Designing a minibinder against a bacterial RpiB/LacA/LacB sugar-phosphate isomerase

A threonine in a loop of the target, flanked by an aspartate and a serine, is the landmark of this site. The loop offers backbone hydrogen bonds, and around it lie hydrophobic side chains and a lysine. The target is a bacterial sugar-phosphate isomerase of the RpiB/LacA/LacB family, and the binder has 89 residues. All structures and effects described here are computed, and none has been checked by experiment.

Target sequence: MRIVVGSVVKGFILKSAVREWLEKNGHEVIDVGCHDTSTFVKFPSIAERAARVLQQGGADLGVLCCGSGTGVALAAGKFRGICAVSAESTVAAELARRVNDANILCMGEILVTPDMACRMVEAFLATQFGDAPGTPQPVLDFWAQARDEIMARGPEATDREMETLG

Starting binder: HQLTDEEVAARIRKIQAKEALPTNTKGYTEDDLAEIFYERYEEYKDLLDDVKENGGGMSPENYKKAIKFLERKAKGAKMNYLSLKYDFI

In silico complex, binder last:
């Protein structure tokens, strides 16, 4: 698969471990930074770079790392067609894919080790949206409806009145 | 000793040769990265101070360009260092 990766400096060790794991496992990596010692890049900028790669069809999924993973998830989620989730376990990474069709996994260097990050990425990539044996079709259909509503929203969503709940 | 345009450019190129972050961080700690950022900060800061004190051999245009460039690079490296030492900058 083609995977976009990015981090700020607090998250760089996680991103480096994830990049190595992805390359060893036959994935193509698009690395949006950070890249050098003397350029300070804010986490919203890294998240935007990754989101733009996905929006342009340059990658299939994304992985972002920062201190907690929460900031990059918040920032990336502001972009249309992006479903970013911060997670701290393989089960959370798996559910983000299976239930929500998340396309960016976000992780925190203060919360997970490099080895755990690679296991979470493995679970994230191996899981398909809706692959839930024994789950009734109406539930799977609801997951798809909810995903579509999330993905269709963009910056203008807060300027609209809600027409109907449910 | 007064620095020339050529001397400053050569020192800048020597520092810039070390700008890329390592692509393999196996075995690195955050302290190892912080040390890299602080060393880079010191290198740019030391040259900045030297240009400010001893830059009389430079053209006025290149003096101004060097000061602006070195201030930016030193600040960037320092911010990278601080972001590792103080969470969530």
């Amino acid at each position: 698969m083609r995977i976009v990766v990015g981090s700020v400096v607090k998250g760089f060790i996680l991103k480096s471990a994830v990049r190595e794991w992805l390359e060893k496992n036959g994935h193509e990596v698009i690395d949006v930074g950070c890249h050098d010692t003397s350029t300070f890049v804010k986490f919203p900028s890294i998240a935007e770079r990754a989101a733009r790669v996905l929006q342009q069809g340059g990658a299939d999924l994304g992985v972002l790392c920062c201190g907690s993973g929460t900031g990059v998830a918040l920032a990336a989620g502001k972009f249309r067609g992006i479903c970013a989730v911060s997670a701290e376990s393989t089960v959370a990474a798996e559910l983000a894919r299976r239930v929500n069709d998340a396309n960016i996994l976000c992780m925190g260097e203060i919360l997970v080790t490099p080895d755990m990050a690679c296991r979470m990425v493995e679970a994230f990539l191996a899981t398909q949206f809706g692959d839930a044996p024994g789950t009734p079709q109406p539930v799977l259909d609801f997951w798809a409806q909810a995903r579509d509503e999330i993905m269709a929203r963009g910056p203008e969503a807060t300027d609209r009145e809600m027409e109907t709940l449910g | 000793h007064q620095l020339t345009d050529e001397e400053v450019a050569a020192r800048i190129r020597k520092i810039q040769a070390k700008e890329a972050l390592p692509t393999n961080t196996k075995g690195y700690t955050e302290d190892d990265l912080a040390e890299i950022f602080y060393e880079r900060y010191e290198e740019y800061k030391d040259l900045l101070d030297d240009v400010k004190e001893n830059g009389g051999g430079m053209s006025p245009e290149n003096y101004k360009k060097a000061i602006k460039f070195l201030e930016r690079k030193a600040k960037g490296a320092k911010m990278n260092y601080l972001s590792l030492k103080y969470d969530f900058i």

The binder meets the target's T37 and its neighbours with three helices and the loop after helix 1, while its tail lies near target G67 and S68. Each mutant is built on and compared with the incumbent, the best design so far. Swaps always name binder residues.

The first mutant combines F37I in helix 2 with G76W in helix 3. Binder F37 packs against target V9 and T37, while G76 only grazes the T37 loop. No change in affinity is predicted, and the starting design stays the incumbent. The isoleucine loses target V9 and the tryptophan covers target S38, T39 and F40, so a loss and a gain may cancel.

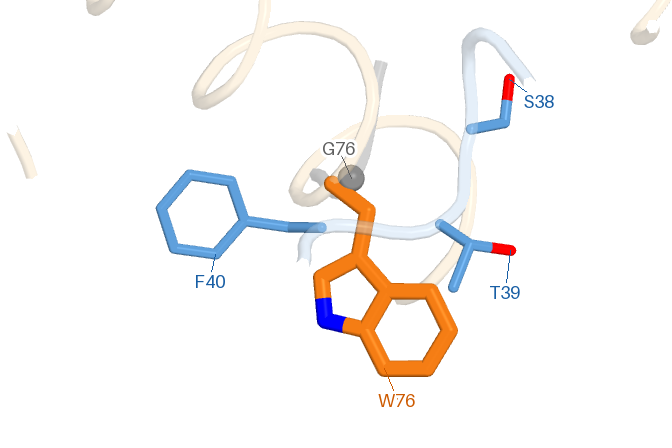
G76W beside target S38, T39 and F40, with the old side chain gray, the new one orange and target residues blue. Throughout, dashed lines are the polar contacts of just the one model drawn; the description keeps to bonds found in a majority of the models.

Next come L21W and E30H. Binder L21, in the loop after helix 1, rests on target F12 and C34 through T37 and makes a backbone hydrogen bond with H35. E30, in helix 2, forms a salt bridge with target K10. The predicted effect is strongly negative. The tryptophan reaches target V9 but loses T37 and the backbone bond, perhaps because its rigid ring displaces the loop. The histidine trades the salt bridge for a hydrogen bond to target E109, so either swap could be responsible.

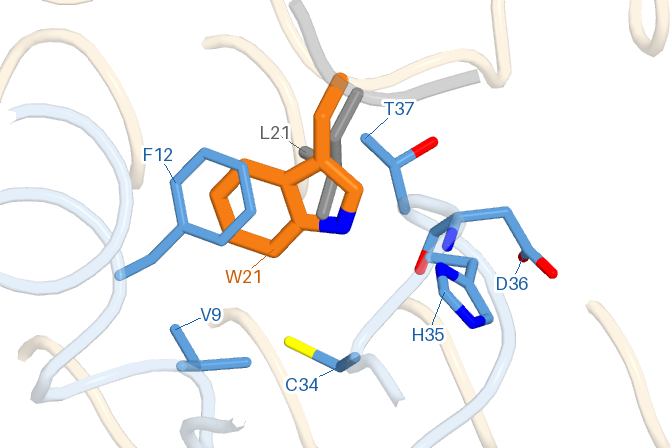
L21W with target V9, F12 and C34 through T37.

K73R and N80A both alter helix 3. Binder K73 leans on target S38, and N80 packs against target V9 and F40 while hydrogen bonding to the backbone of T37 and T39. The pair is expected to reduce affinity. Arginine adds a bond to the target's S38 backbone, and alanine keeps the packing but cannot make the asparagine's bonds, which is the likelier cost.

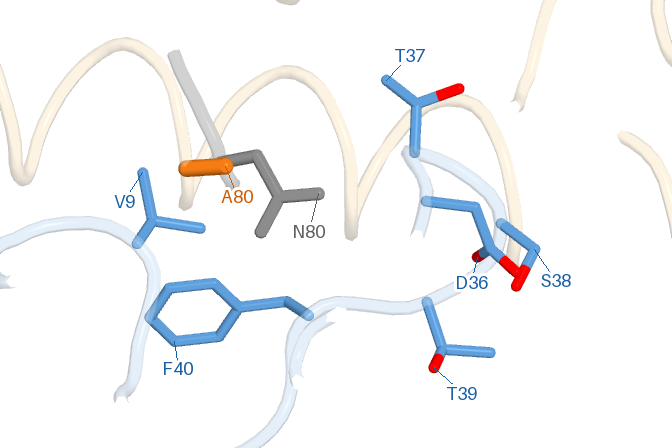
N80A with target V9 and D36 through F40.

N80M replaces the same backbone-bonding asparagine on its own. Affinity is expected to fall sharply. Methionine touches target V9 and the whole stretch from D36 to F40, yet forms no hydrogen bonds there. Extra contact apparently cannot compensate for covering polar backbone groups without giving them a partner.

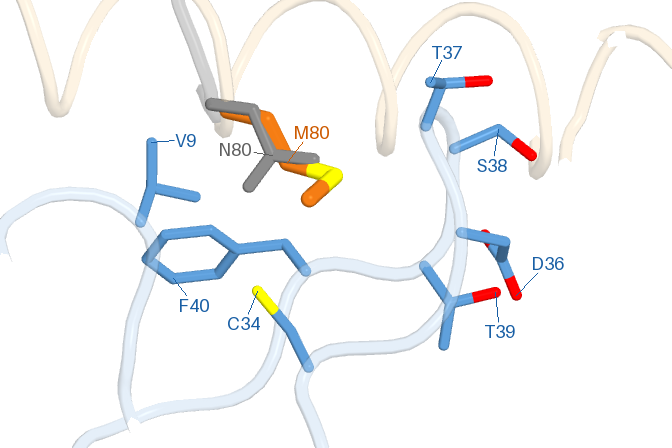
N80M with target V9, C34 and D36 through F40.

S83G removes a helix 3 side chain that lightly brushes target V9, K10 and F40. The predicted effect is neutral. Glycine stays marginally near V9 and K10, and the serine's hydroxyl seems to contribute little.

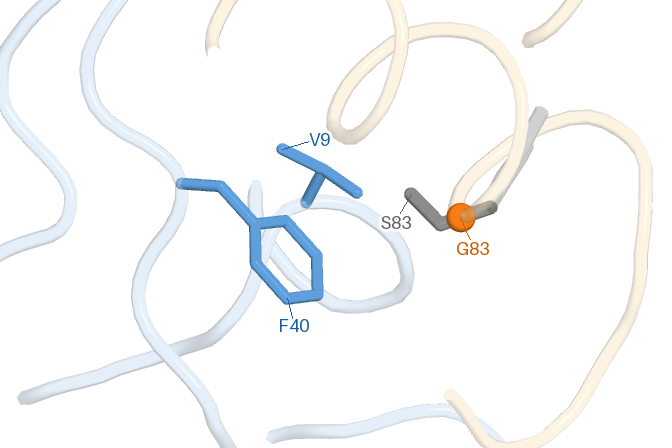
S83G with target V9 and F40.

Another mutant pairs E19D with K73R. Binder E19, in helix 1, hydrogen bonds with target T37 and S38 but sits near the like-charged D36, and K73 rests on S38. Predicted affinity holds level. Aspartate keeps the bonds to T37 and loses those to S38, while arginine gains a salt bridge with target D36 and a bond to T39. That arginine is tolerated here points further to N80A as the earlier liability.

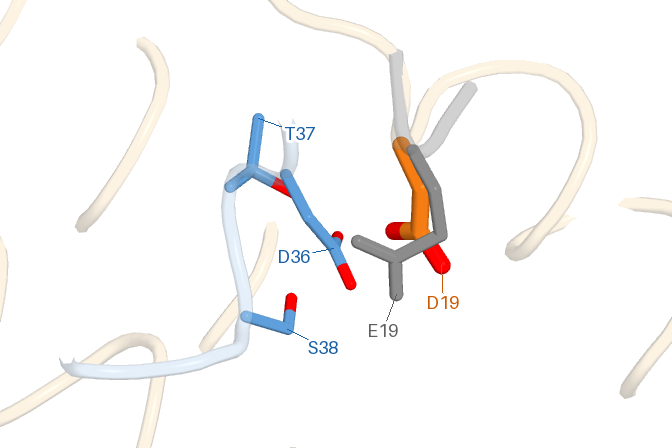
E19D with target D36, T37 and S38.

G76Y and M79Y put tyrosines on helix 3, where the glycine has little contact and the methionine packs against target F40. Together they have a negative predicted effect. Both rings reach F40, and binder Y76 also meets target T39. Crowding is possible, and binder L21 and L33 lose some packing, but the contacts give no clear explanation.

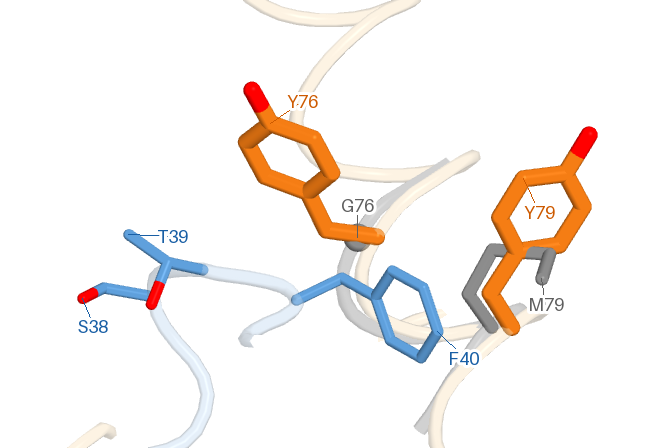
G76Y and M79Y with target S38, T39 and F40.

With R72N and D87E, the residues replaced are a helix 3 arginine that skims target S38 and a tail aspartate that forms a salt bridge with target K10. Affinity is expected to stay about the same. The asparagine remains peripheral and the glutamate finds no lasting partner. This salt bridge looks dispensable, perhaps because binder E30 also pairs with K10.

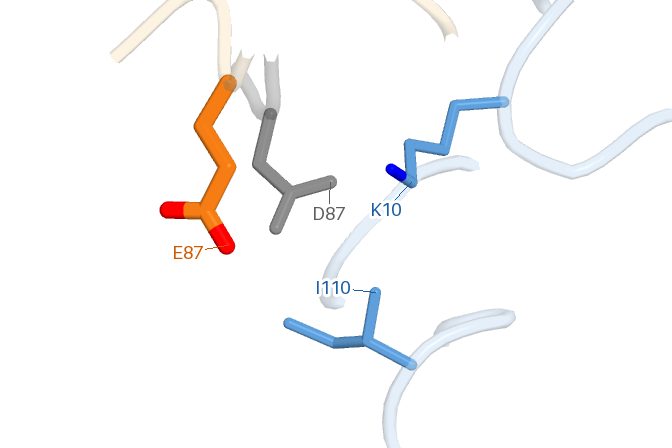
D87E with target K10 and I110.

T23V changes a loop residue with no stable target contact, and F37M changes the ring lying on target V9 and T37. The prediction is again essentially unchanged. Binder V23 gains a hydrogen bond from its backbone to target R19, and methionine preserves the ring's contacts, suggesting that this position need not be aromatic.

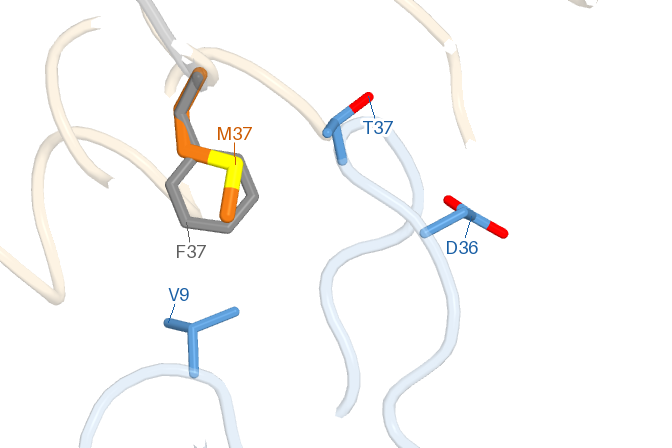
F37M with target V9, D36 and T37.

A77N is tried with I89M. Binder A77, in helix 3, sits against target S38, and the terminal I89 only grazes target F40. A large reduction in affinity is expected. The asparagine hardly engages the loop, the methionine makes no lasting contact, and binder E19 loses its backbone-to-backbone bond with target T37. A larger residue at 77 may push the loop away, although that swap is not tested alone.

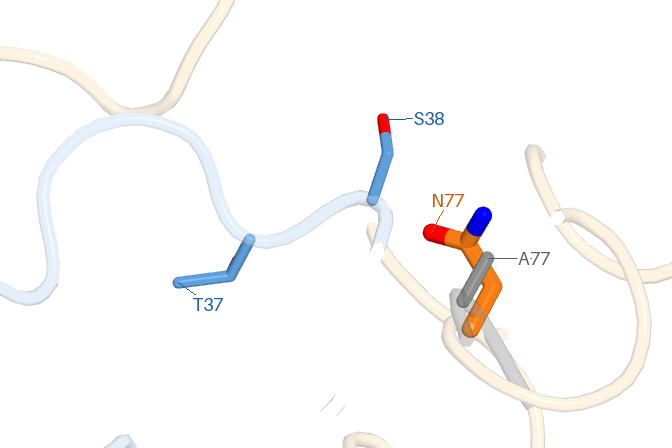
A77N with target T37 and S38.

F37Q and L84E put polar groups in place of hydrophobic ones. Binder F37 covers target V9 and T37, while L84, in helix 3, packs on target V9 and K10 and bonds to K10 through its backbone. The predicted effect is severely negative. The mutant cannot be placed on the target with confidence, so its contacts are unknown. Stripping the nonpolar cover from V9 is a plausible cause.

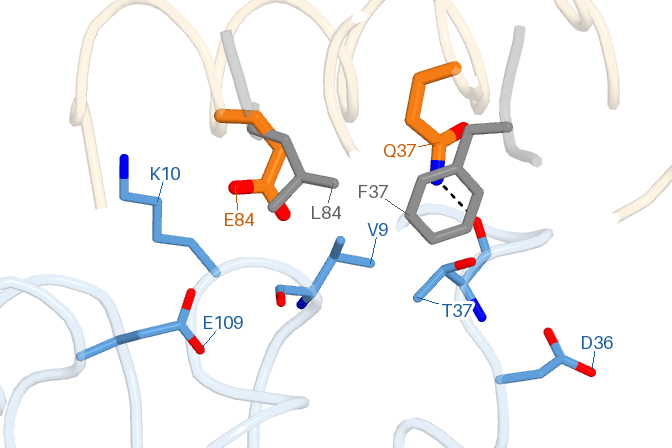
L84E and F37Q with target V9, K10, D36, T37 and E109.

T25V acts alone on a loop threonine that touches target F12 and S16. It is expected to enhance affinity, and this mutant becomes the incumbent. Valine keeps F12 and exchanges S16 for target I13. Replacing a hydroxyl with a methyl at nearly the same size probably suits this hydrophobic patch on the target's helix.

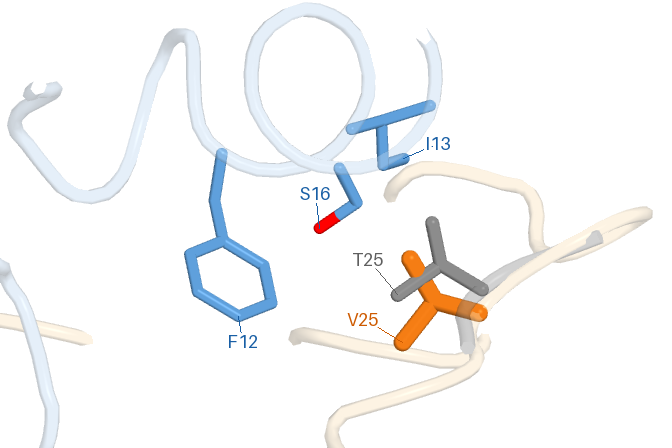
T25V with target F12, I13 and S16.

On that background come A20G and N80S. Binder A20 lies loosely beside target H35 through T37, and N80 still bonds to the backbone of the T37 loop. The predicted effect is negative. Serine retains only target V9, losing F40 and the hydrogen bonds, so it seems too short to stand in for asparagine. Glycine may also loosen the binder's loop.

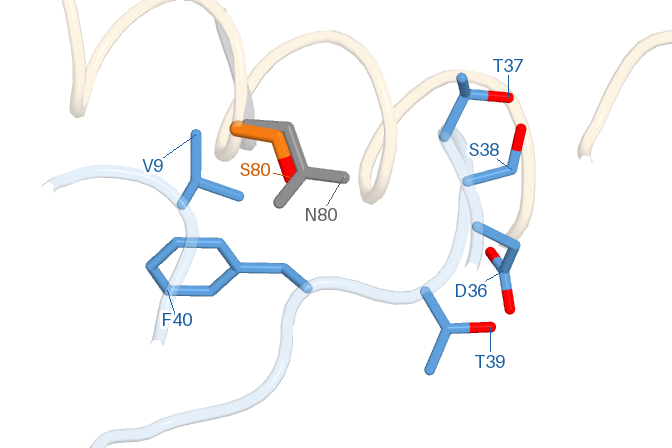
N80S with target V9 and D36 through F40.

V25L and E30T replace the valine on target F12 and I13 and the glutamate paired with target K10. This mutant is expected to reduce affinity. Leucine keeps the valine's partners and adds target S16, whereas threonine loses K10 and makes only slight contact. The missing salt bridge is the more obvious suspect, though leucine could also be too bulky.

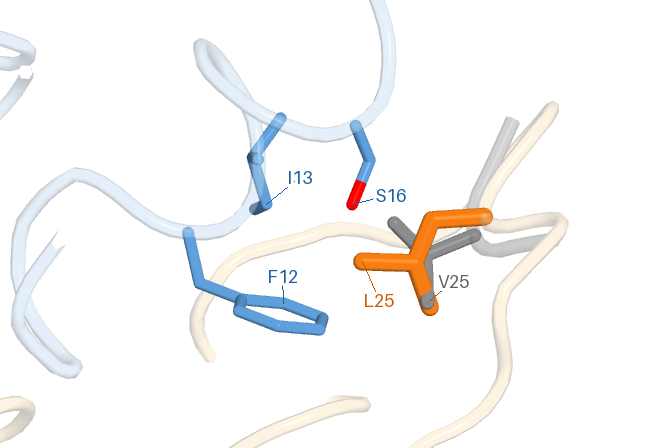
V25L with target F12, I13 and S16.

S83A returns to the serine at the edge of target V9, K10 and F40. No appreciable shift in affinity is predicted. Alanine makes the same faint contacts, which agrees with the glycine mutant that the hydroxyl is unnecessary.

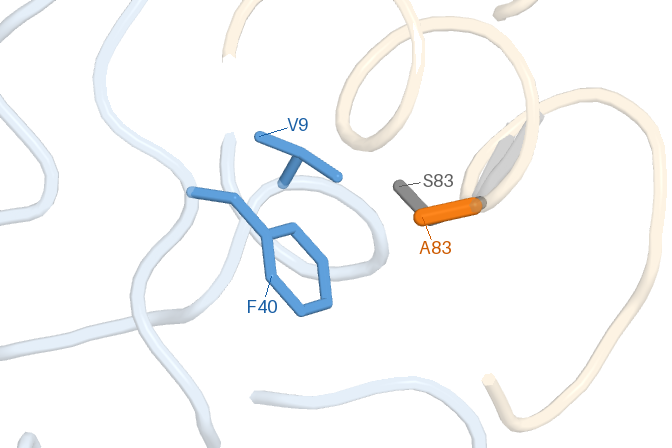
S83A with target V9 and F40.

In T29V with K73N, the binder's loop threonine starts out just brushing target I13, and its lysine packs against and hydrogen bonds to target S38. Predicted affinity drops steeply. No reliable binding arrangement emerges, so contacts cannot explain it. Asparagine may lack the reach and charge that lysine and arginine offer near target D36, or valine may disturb the start of helix 2.

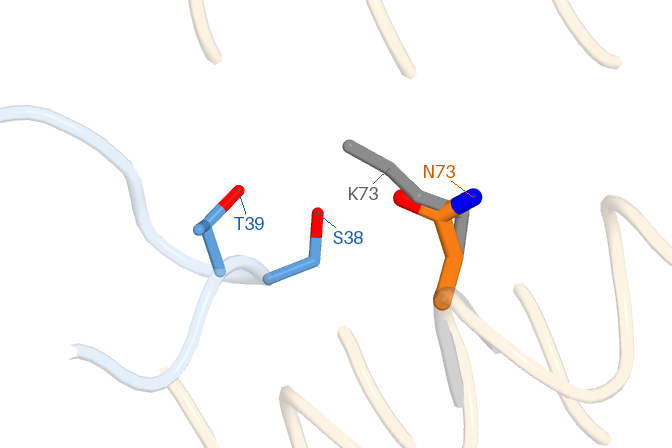
K73N with target S38 and T39, the mutant laid onto the incumbent's pose.

L21M is combined with I89N. Binder L21 lies between target F12 and the C34 to T37 stretch, and I89 has no stable contact in the incumbent. The predicted effect is positive, and both swaps are carried forward. Flexible methionine keeps all the leucine's contacts, including the backbone bond with target H35. Binder N89 packs on target F43 and pairs backbones with G67, while binder F88 does likewise with target S68. The anchored tail may explain the gain despite the loss of binder D87's salt bridge, but neither swap is isolated.

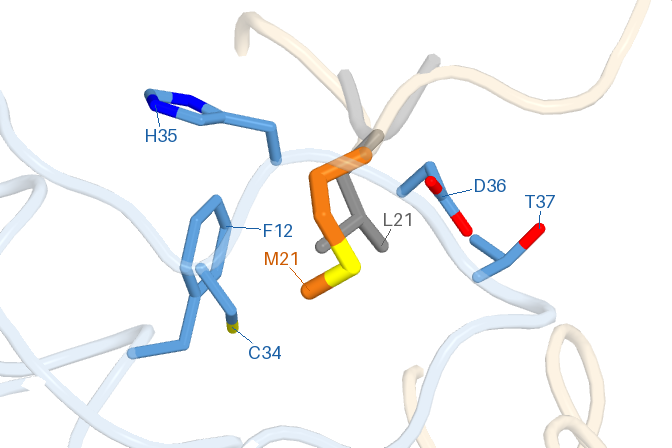
L21M with target F12 and C34 through T37.

E19T and A20P change the junction of helix 1 and its loop. Binder E19 bonds with target T37 and S38 while pressing against the acidic D36, and A20 touches the target only lightly. The pair is expected to enhance affinity and becomes the incumbent. Threonine keeps the backbone bonds to T37, gives up S38 and removes the like-charge pairing that aspartate retained. Proline adds no contact but may stiffen the loop, so the two could share the credit.

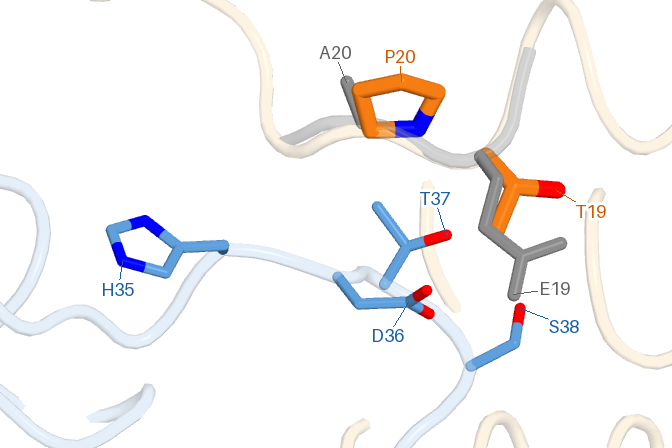
E19T and A20P with target H35 through S38.

This last mutant is the best design overall, carrying E19T, A20P, L21M, T25V and I89N. Its interface is modelled with confidence, and its predicted affinity is far above that of the start.

Final binder: HQLTDEEVAARIRKIQAKTPMPTNVKGYTEDDLAEIFYERYEEYKDLLDDVKENGGGMSPENYKKAIKFLERKAKGAKMNYLSLKYDFN

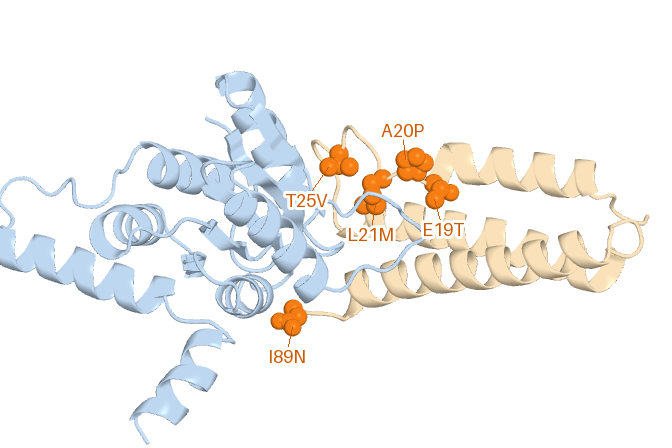
The final complex, with the target pale blue, the binder pale orange and the side chains that differ from the start as orange spheres.

The predictions favor a binder that satisfies the backbone of the target's H35 to T39 loop. Asparagine at binder position 80 is the clearest requirement, supported by backbone bonds from 19 and 21. They also favor an uncharged residue at 19 and a long basic one at 73 near target D36, and a small one at 77 against target S38. Around this polar centre, the preferred designs have valine at 25 on target F12 and I13, methionine or leucine at 21, and hydrophobic residues at 37 and 84 near target V9. Glutamate at 30 pairs with target K10, and a tail ending in asparagine bonds with target G67 and S68. Positions 83 and 87 tolerate the modest changes tried. Above all, avoid replacing N80. On the less certain evidence of paired swaps, also avoid tryptophan at 21, tyrosines at both 76 and 79, a larger residue at 77, a short one at 73, loss of the acid at 30, and polar residues over target V9 at 37 and 84.